The target is a bacterial protein containing a cold-shock domain (CSD), and the binder is a helical minibinder of 93 residues. The site is a face of the target's strands, rich in phenylalanine and bordered by loops that carry lysines.

Target sequence: MAQGTVKFFLAKKGFGFIQPDDGSEDVFVHYAEIKDDGSTNKFKMLYEGDRVEYTPASSGKGTQAKDVVKLSSGEARSE

Starting binder: SEEFYDRLVEKFLRAVREKFGIDTSKTERKYREAKSRRRRERIVIRFGMRFLYAIFGGGIVKSEEELAEKLGFSEREIDLLLKYLVRLYYRDQ

Predicted starting complex, target first:
Amino acid sequence: MAQGTVKFFLAKKGFGFIQPDDGSEDVFVHYAEIKDDGSTNKFKMLYEGDRVEYTPASSGKGTQAKDVVKLSSGEARSE
Amino acid sequence: SEEFYDRLVEKFLRAVREKFGIDTSKTERKYREAKSRRRRERIVIRFGMRFLYAIFGGGIVKSEEELAEKLGFSEREIDLLLKYLVRLYYRDQ
């Protein structure tokens, strides 16, 4: 498991990138990989500054995030 | 159609070179000379996602609309391009 901060997320296209805490290259995230914790349902969305936990998966195309869980909302979301 | 998306990709690569000063000539040549659809897709995915990392992640643009303006793309062209790249990248994992 890895942790990082959402760098950006284009909700209309359902993708974005996570900046890993360890300083490695940004990781692609697709909205379908975002886990719902089962409480109040909202659209599966991330916002710049959100803290996330995820499983990195390498492929020939680059690293993608799997099983993405939002840990906290970023303060930048108020913008 | 494949032909439409080939033209869209080639327009994208030229616009990146012209508007951002990134040398795309090698990528354009590899794309044109690729012997299969799968190889063409891999070429554009690797370049395109790396470009999106840099542009959006680096804060150079903050929206699809701004990206369209900087590339000289219409709103429809940028919409189709981004949907294409995301679909290719995610679907093939």
């Amino acid at each position: 498991m890895a942790q990082g901060t959402v760098k950006f997320f284009l909700a209309k296209k359902g993708f974005g990138f996570i900046q890993p805490d360890d300083g490695s290259e940004d990781v692609f995230v697709h909205y379908a990989e975002i886990k719902d914790d089962g409480s109040t349902n909202k659209f599966k969305m991330l916002y710049e500054g959100d803290r996330v936990e995820y499983t990195p998966a390498s492929s020939g195309k680059g690293t993608q995030a799997k099983d993405v869980v939002k840990l906290s909302s970023g303060e930048a979301r108020s913008e | 159609s494949e032909e439409f998306y080939d033209r869209l990709v080639e327009k994208f690569l030229r616009a990146v070179r012209e508007k951002f000063g990134i040398d795309t000539s090698k990528t354009e040549r590899k794309y044109r000379e690729a012997k299969s659809r799968r190889r063409r897709e891999r070429i554009v995915i690797r370049f395109g996602m790396r470009f999106l990392y840099a542009i959006f992640g680096g804060g150079i643009v903050k929206s699809e609309e701004e990206l369209a303006e900087k590339l000289g793309f219409s709103e429809r062209e940028i919409d189709l391009l981004l949907k294409y790249l995301v679909r290719l990248y995610y679907r093939d994992q």

Every structure and outcome here is a computational prediction, and none comes from an assay.

Binder helices 3 and 5 cover target F8, L10, F15, F17, F28 and H30. Target K13 meets helices 4 and 5, while target K61 lies between helix 3 and the binder's tail. Each step is compared with the parent, the best design so far, which stays in place unless a variant beats it.

## Step 1: position 90

Q: What would you expect Y90->N to do to the strength of binding, if anything?

A: Weaken it, the prediction says. In helix 5, binder Y90 lies against target H30, A32 and E33 and hydrogen-bonds to E33. Asparagine reaches only H30, and binder Y89 loses a hydrogen bond to the target's K61 backbone. A small polar residue probably covers too little here.

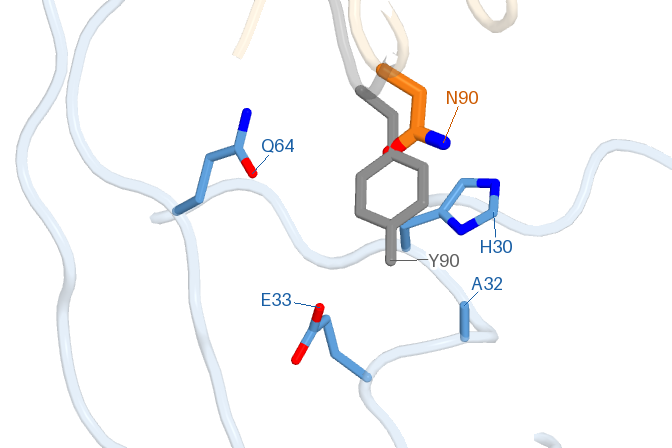
Y90->N near target H30, A32 and E33, with the old side chain gray, the new one orange and target residues blue. Dashes in these pictures mark polar contacts in a single prediction; the discussion ignores those that don't recur across predictions.

## Step 2: position 82

Q: What would you expect if L82->V were applied to the binder?

A: Expect roughly unchanged binding. Valine rests against target K13 as leucine does, and binder M49 picks up target F15. The shorter side chain seems sufficient at this spot in helix 5.

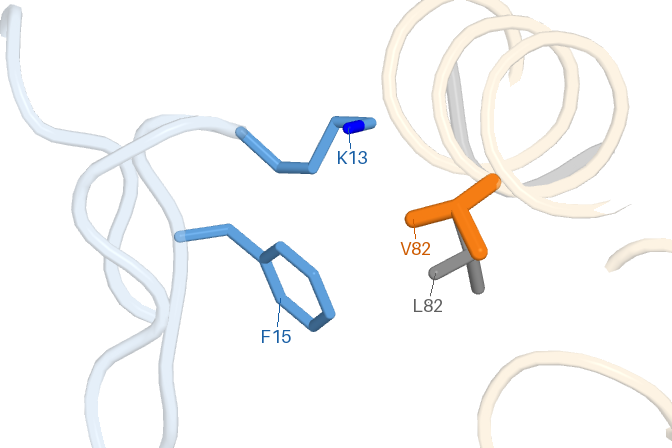
L82->V beside target K13 and F15.

## Step 3: position 52

Q: Does L52->F compromise recognition of the target?

A: No, predicted recognition is about the same. Either side chain reaches from helix 3 to target F15. Elsewhere, binder Y90 gains target F28 while binder Y89 loses target Q64. An aromatic ring offers no evident advantage.

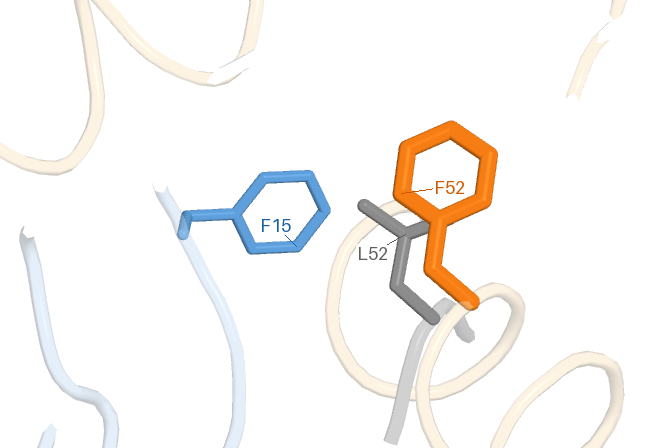
L52->F beside target F15.

## Step 4: position 64

Q: Would the E64->W variant be a stronger or a weaker candidate for binding?

A: Much weaker, by prediction. Binder E64, in helix 4, lies along target K13 and forms a salt bridge with it. Tryptophan removes the charge and adds bulk, but the variant cannot be placed reliably on the target, so its contacts are unknown.

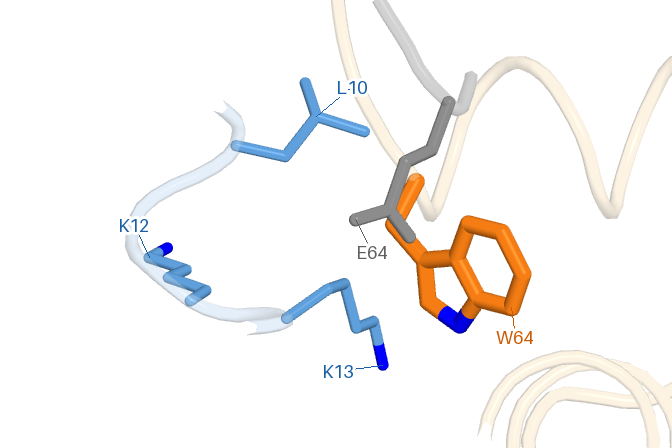
E64->W with target L10, K12 and K13.

## Step 5: position 64 again

Q: Judge the E64->I variant: does binding drop?

A: Yes, computed binding drops. Isoleucine touches target L10 and K13 but cannot form the salt bridge. Binder K83 also leaves target K13, and binder Y89 loses its hydrogen bond to the target's K61 backbone. Both replacements suggest that the negative charge matters here.

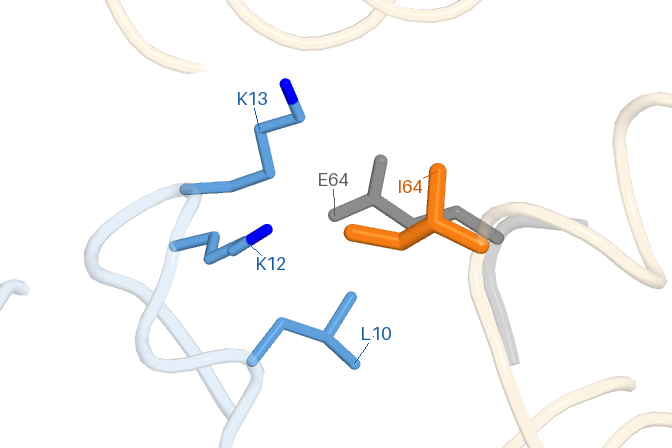
E64->I with target L10, K12 and K13.

## Step 6: position 53

Q: Tell me plainly, does Y53->N help or harm binding?

A: It helps greatly in the prediction, and this variant becomes the parent. Binder Y53, in helix 3, simply leans on target F17. Asparagine keeps that contact, adds target F8 and hydrogen-bonds to target K7 and D26. Its short amide can both donate and accept hydrogen bonds, which plausibly suits this polar edge of the aromatic face. Binder M49 and Y90 also gain target F15 and F28, respectively.

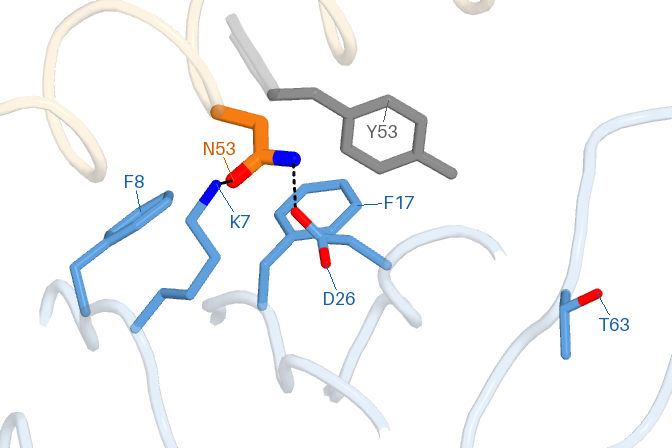
Y53->N among target K7, F8, F17 and D26.

## Step 7: position 49

Q: What would you expect M49->K to do to binding?

A: Probably weaken it, going by the model. Binder M49 stretches from helix 3 across target F15, F17 and F28, whereas lysine keeps only F17. A charged tip is likely a poor substitute for methionine's flexible, nonpolar chain among these rings.

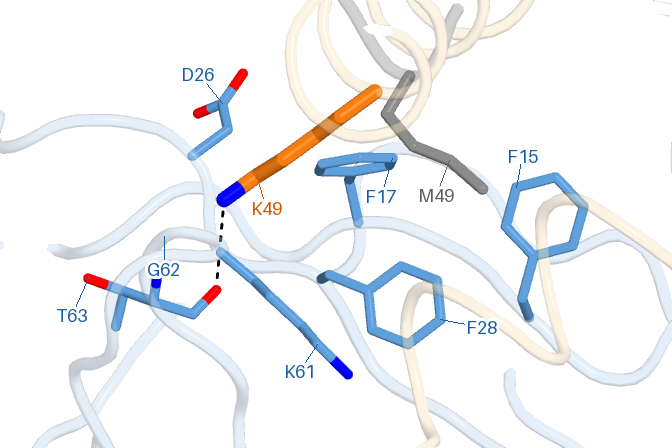
M49->K over target F15, F17 and F28.

## Step 8: helices 3 and 5

Q: What would you expect if N53->Y/K83->E/V86->I/Y90->L were applied?

A: Expect much weaker binding. Binder Y53 hydrogen-bonds to target D26 but loses the bond to K7 and the contact with F8. Binder E83 still touches target K13, binder I86 now reaches it too, and binder L90 gives up target A32 and E33. Reversing step 6 is the likeliest cause, though the other mutations may contribute.

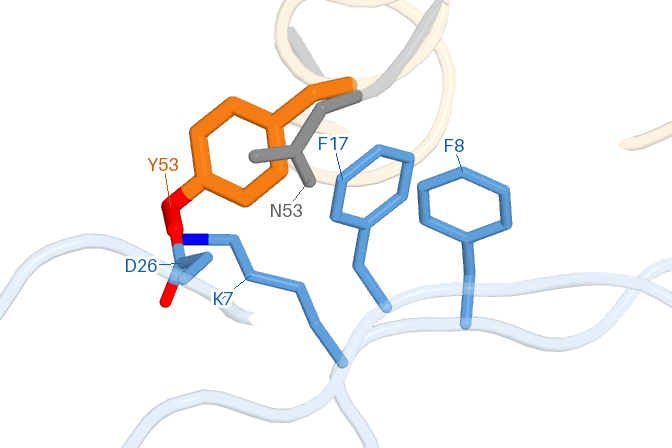
N53->Y with target K7, F8, F17 and D26.

## Step 9: position 86

Q: Does V86->I alone compromise recognition?

A: No, modelled recognition is essentially unaffected. Isoleucine, in helix 5, keeps target F15 and adds K13. Meanwhile binder M49 loses target F15, and binder Y89 loses its side-chain bond to the target's K61 backbone. The gains and losses may cancel.

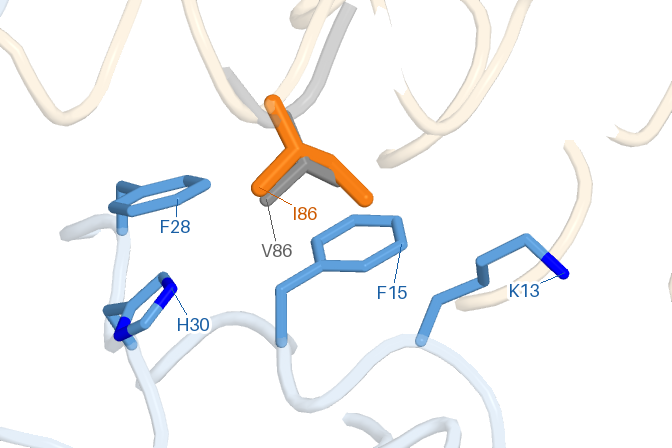
V86->I beside target K13 and F15.

## Step 10: helices 3 and 5 and the tail

Q: Would M49->L/V86->A/L88->V/R91->L make a stronger or a weaker candidate?

A: Far weaker, the model suggests. Binder L49 keeps target F28 but loses F15 and F17, while binder A86 still meets target F15. Binder V88 lacks leucine's backbone hydrogen bond to target K61, and binder I45 leaves that lysine too. Removing binder R91's positive charge near target K61 does not rescue the variant. Thinner coverage of the rings may matter, but no mutation is isolated.

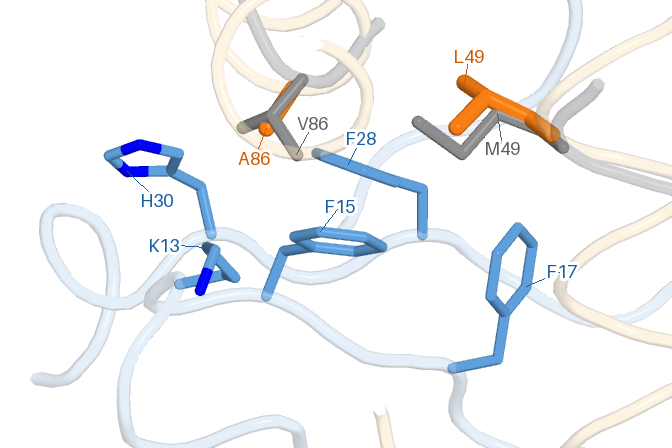
M49->L/V86->A with target F15, F17 and F28.

## Step 11: position 52 again

Q: Judge the L52->I variant: does binding drop?

A: No, predicted binding holds steady. Isoleucine also sits against target F15. With leucine, isoleucine and phenylalanine all comparable, nonpolar character seems to count for more than exact shape.

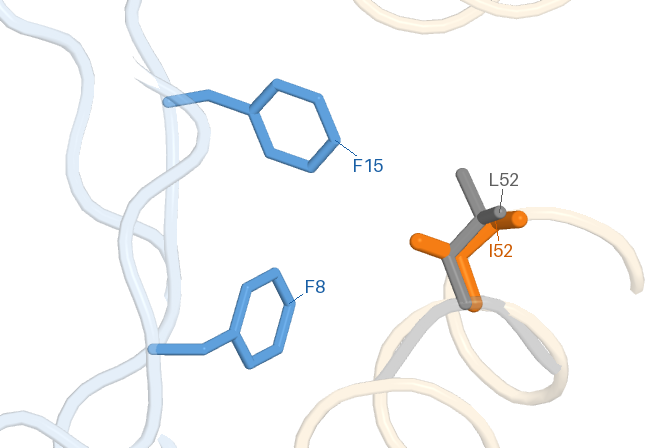
L52->I near target F8 and F15.

## Step 12: position 56

Q: Does F56->L help or harm binding?

A: Neither, really, as computed. Leucine covers target F8 and L10 from helix 3 just as phenylalanine does, so a ring appears unnecessary. Around target K13, binder D79 gains packing as binder E64 loses it.

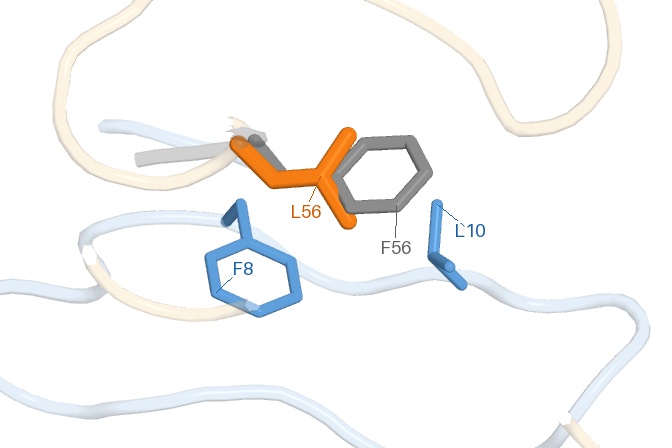
F56->L against target F8 and L10.

## Step 13: positions 50, 56, 82 and 86

Q: What would you expect R50->L/F56->E/L82->Y/V86->A to do to binding?

A: Weaken it severely, by prediction, and no dependable binding arrangement emerges. In the parent, binder R50 has no lasting target contact, while binder F56, L82 and V86 meet target F8 and L10, K13, and F15, respectively. A charge against nonpolar target F8 and L10 is a reasonable suspect, but an unproven one.

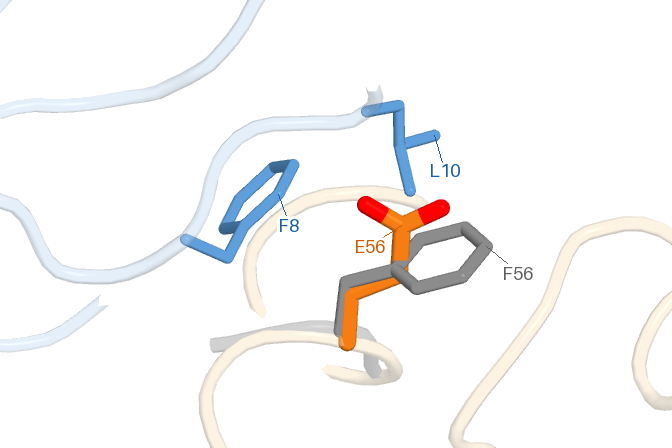
F56->E laid onto the parent's pose, beside target F8 and L10.

## Step 14: position 89

Q: What would you expect if Y89->M were applied?

A: Expect stronger binding, and this variant becomes the parent. Methionine, in helix 5, keeps tyrosine's packing against target F28, K61 and Q64 and its backbone hydrogen bond to Q64, but loses the bonds to K61. The contacts do not explain the gain, though a flexible chain may fit more comfortably.

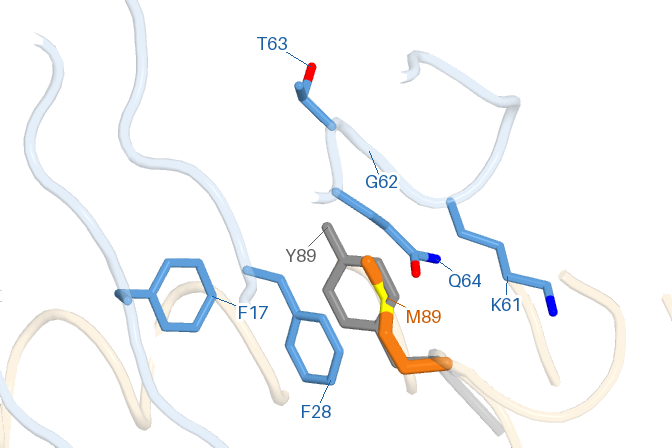
Y89->M among target F28, K61 and Q64.

## Step 15: positions 45, 86, 90 and 93

Q: Does I45->V/V86->I/Y90->L/Q93->N compromise recognition?

A: No, predicted recognition improves, and the new parent carries all these mutations. Binder V45 stays on target K61, binder I86 adds target K13, and binder N93 only grazes the target. Binder L90 holds target F28 and H30 without bonding to E33, so that bond looks dispensable. Binder R46 trades its hydrogen bond to target G60 for a salt bridge with E25, and the backbones of binder M89 and R91 bond to target K61. No single mutation can take the credit.

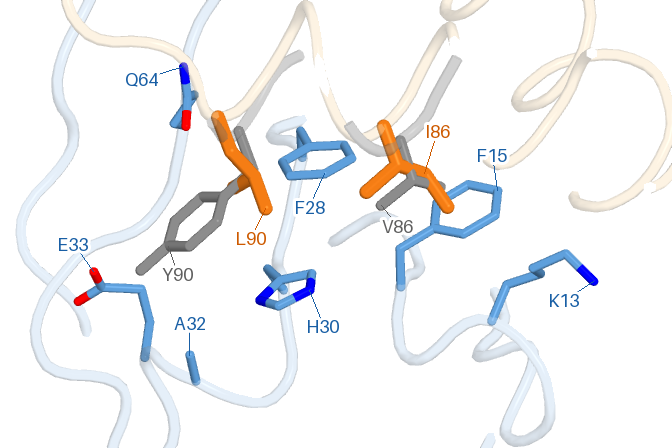
Y90->L/V86->I with target K13, F15, F28 and H30.

## Step 16: positions 52, 53, 57 and 86

Q: Would L52->Y/N53->V/G57->V/I86->Y make a stronger or a weaker candidate?

A: Far weaker, by prediction, with no trustworthy placement on the target. Binder V53 cannot make asparagine's hydrogen bonds to target K7 and D26. Binder V57 adds bulk where glycine skims target K7 and F8, and both new tyrosines replace residues touching target F15. Lost bonds and crowding are each plausible causes.

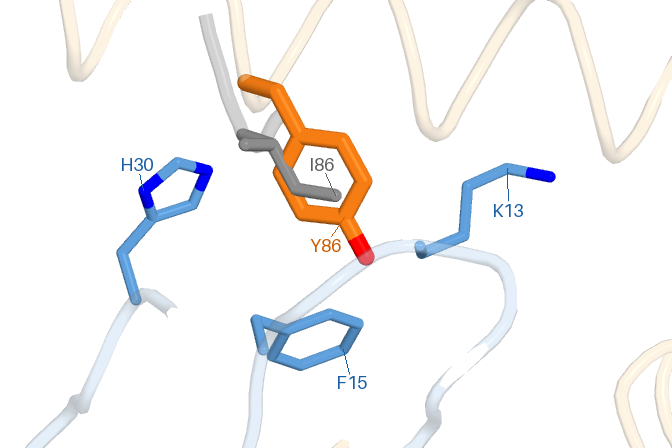
I86->Y laid onto the parent's pose, with target K13, F15 and H30.

## Step 17: positions 46, 65, 89 and 91

Q: Judge the R46->F/E65->I/M89->F/R91->P variant: does binding drop?

A: Yes, modelled binding drops. Binder F46 loses the salt bridge to target E25, which binder R50 takes up, and hardly reaches target K61. Binder P91 loses arginine's backbone bond to that lysine. Binder F89 keeps methionine's contacts and adds target G62, while position 65 stays clear of the target. A looser hold on target K61 may be responsible.

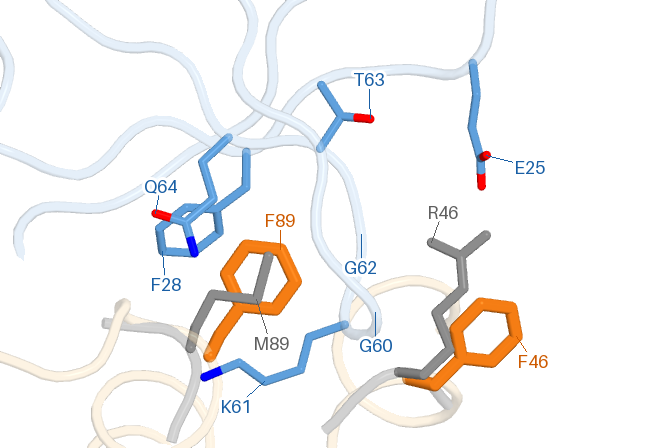
M89->F/R46->F with target E25, F28, K61 and Q64.

## Step 18: position 46

Q: Does R46->Q help or harm binding?

A: Neither, according to the prediction. Glutamine, in helix 3, gives up the salt bridge to target E25 but hydrogen-bonds to the target's G60 backbone and stays against K61. Either polar contact seems to serve.

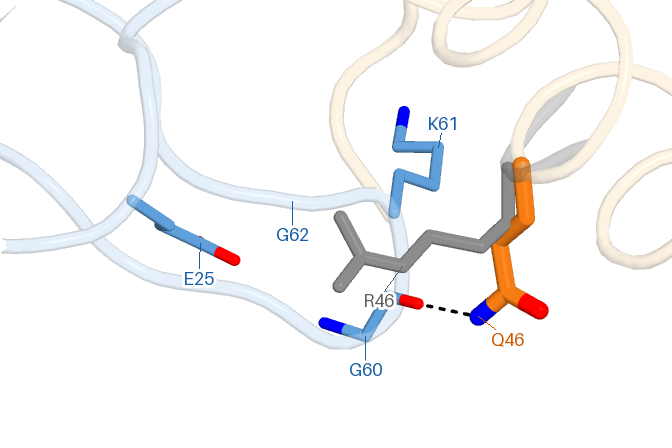
R46->Q near target E25, G60 and K61.

## Step 19: position 42

Q: What would you expect R42->L to do to binding, if anything?

A: Probably nothing, as modelled. This helix 3 position shifts its contact from target G60 to K61, and binder R46 swaps target E25 for the G60 backbone. That salt bridge again appears replaceable.

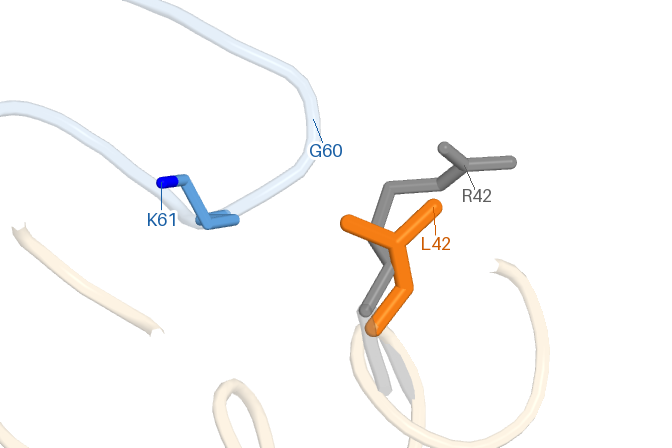
R42->L beside target G60 and K61.

## The design and its target

The best design comes from step 15 and carries I45->V/Y53->N/V86->I/Y89->M/Y90->L/Q93->N. Its modelled interface is confident, and it is predicted to bind far better than the starting binder.

Final sequence: SEEFYDRLVEKFLRAVREKFGIDTSKTERKYREAKSRRRRERIVVRFGMRFLNAIFGGGIVKSEEELAEKLGFSEREIDLLLKYLIRLMLRDN

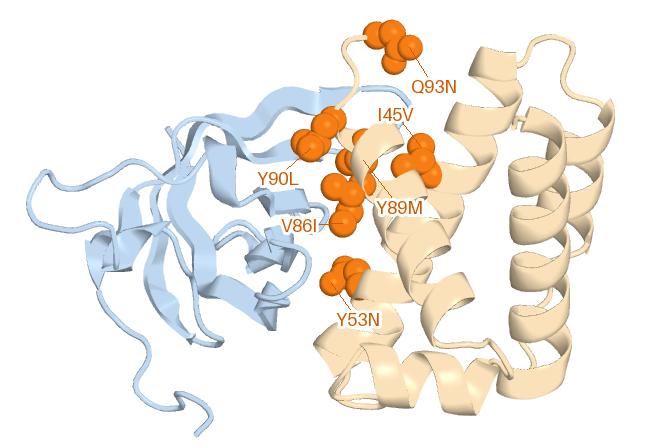
The final complex, with the target pale blue, the binder pale orange and side chains that differ from the start as orange spheres.

The predictions favor nonpolar cover for the target's aromatic face. Methionine suits binder position 49, over target F17 and F28, and position 89, between target F28, K61 and Q64. Binder positions 52, 56, 82 and 86 accept more than one hydrophobic shape, and position 90 can be leucine or tyrosine against target H30.

At the edges, they favor well-placed polar groups: above all asparagine at binder position 53 for target K7 and D26, and glutamate at binder position 64 for target K13. Arginine or glutamine serves at binder position 46, and the backbone of binder residues 88, 89 and 91 holds target K61.

They disfavor lysine at binder position 49, tyrosine at 53, nonpolar replacements at 64 and asparagine at 90. A charge at binder position 56 and added bulk at 57 or 86 beyond isoleucine also warrant caution, although that evidence comes only from combined mutations.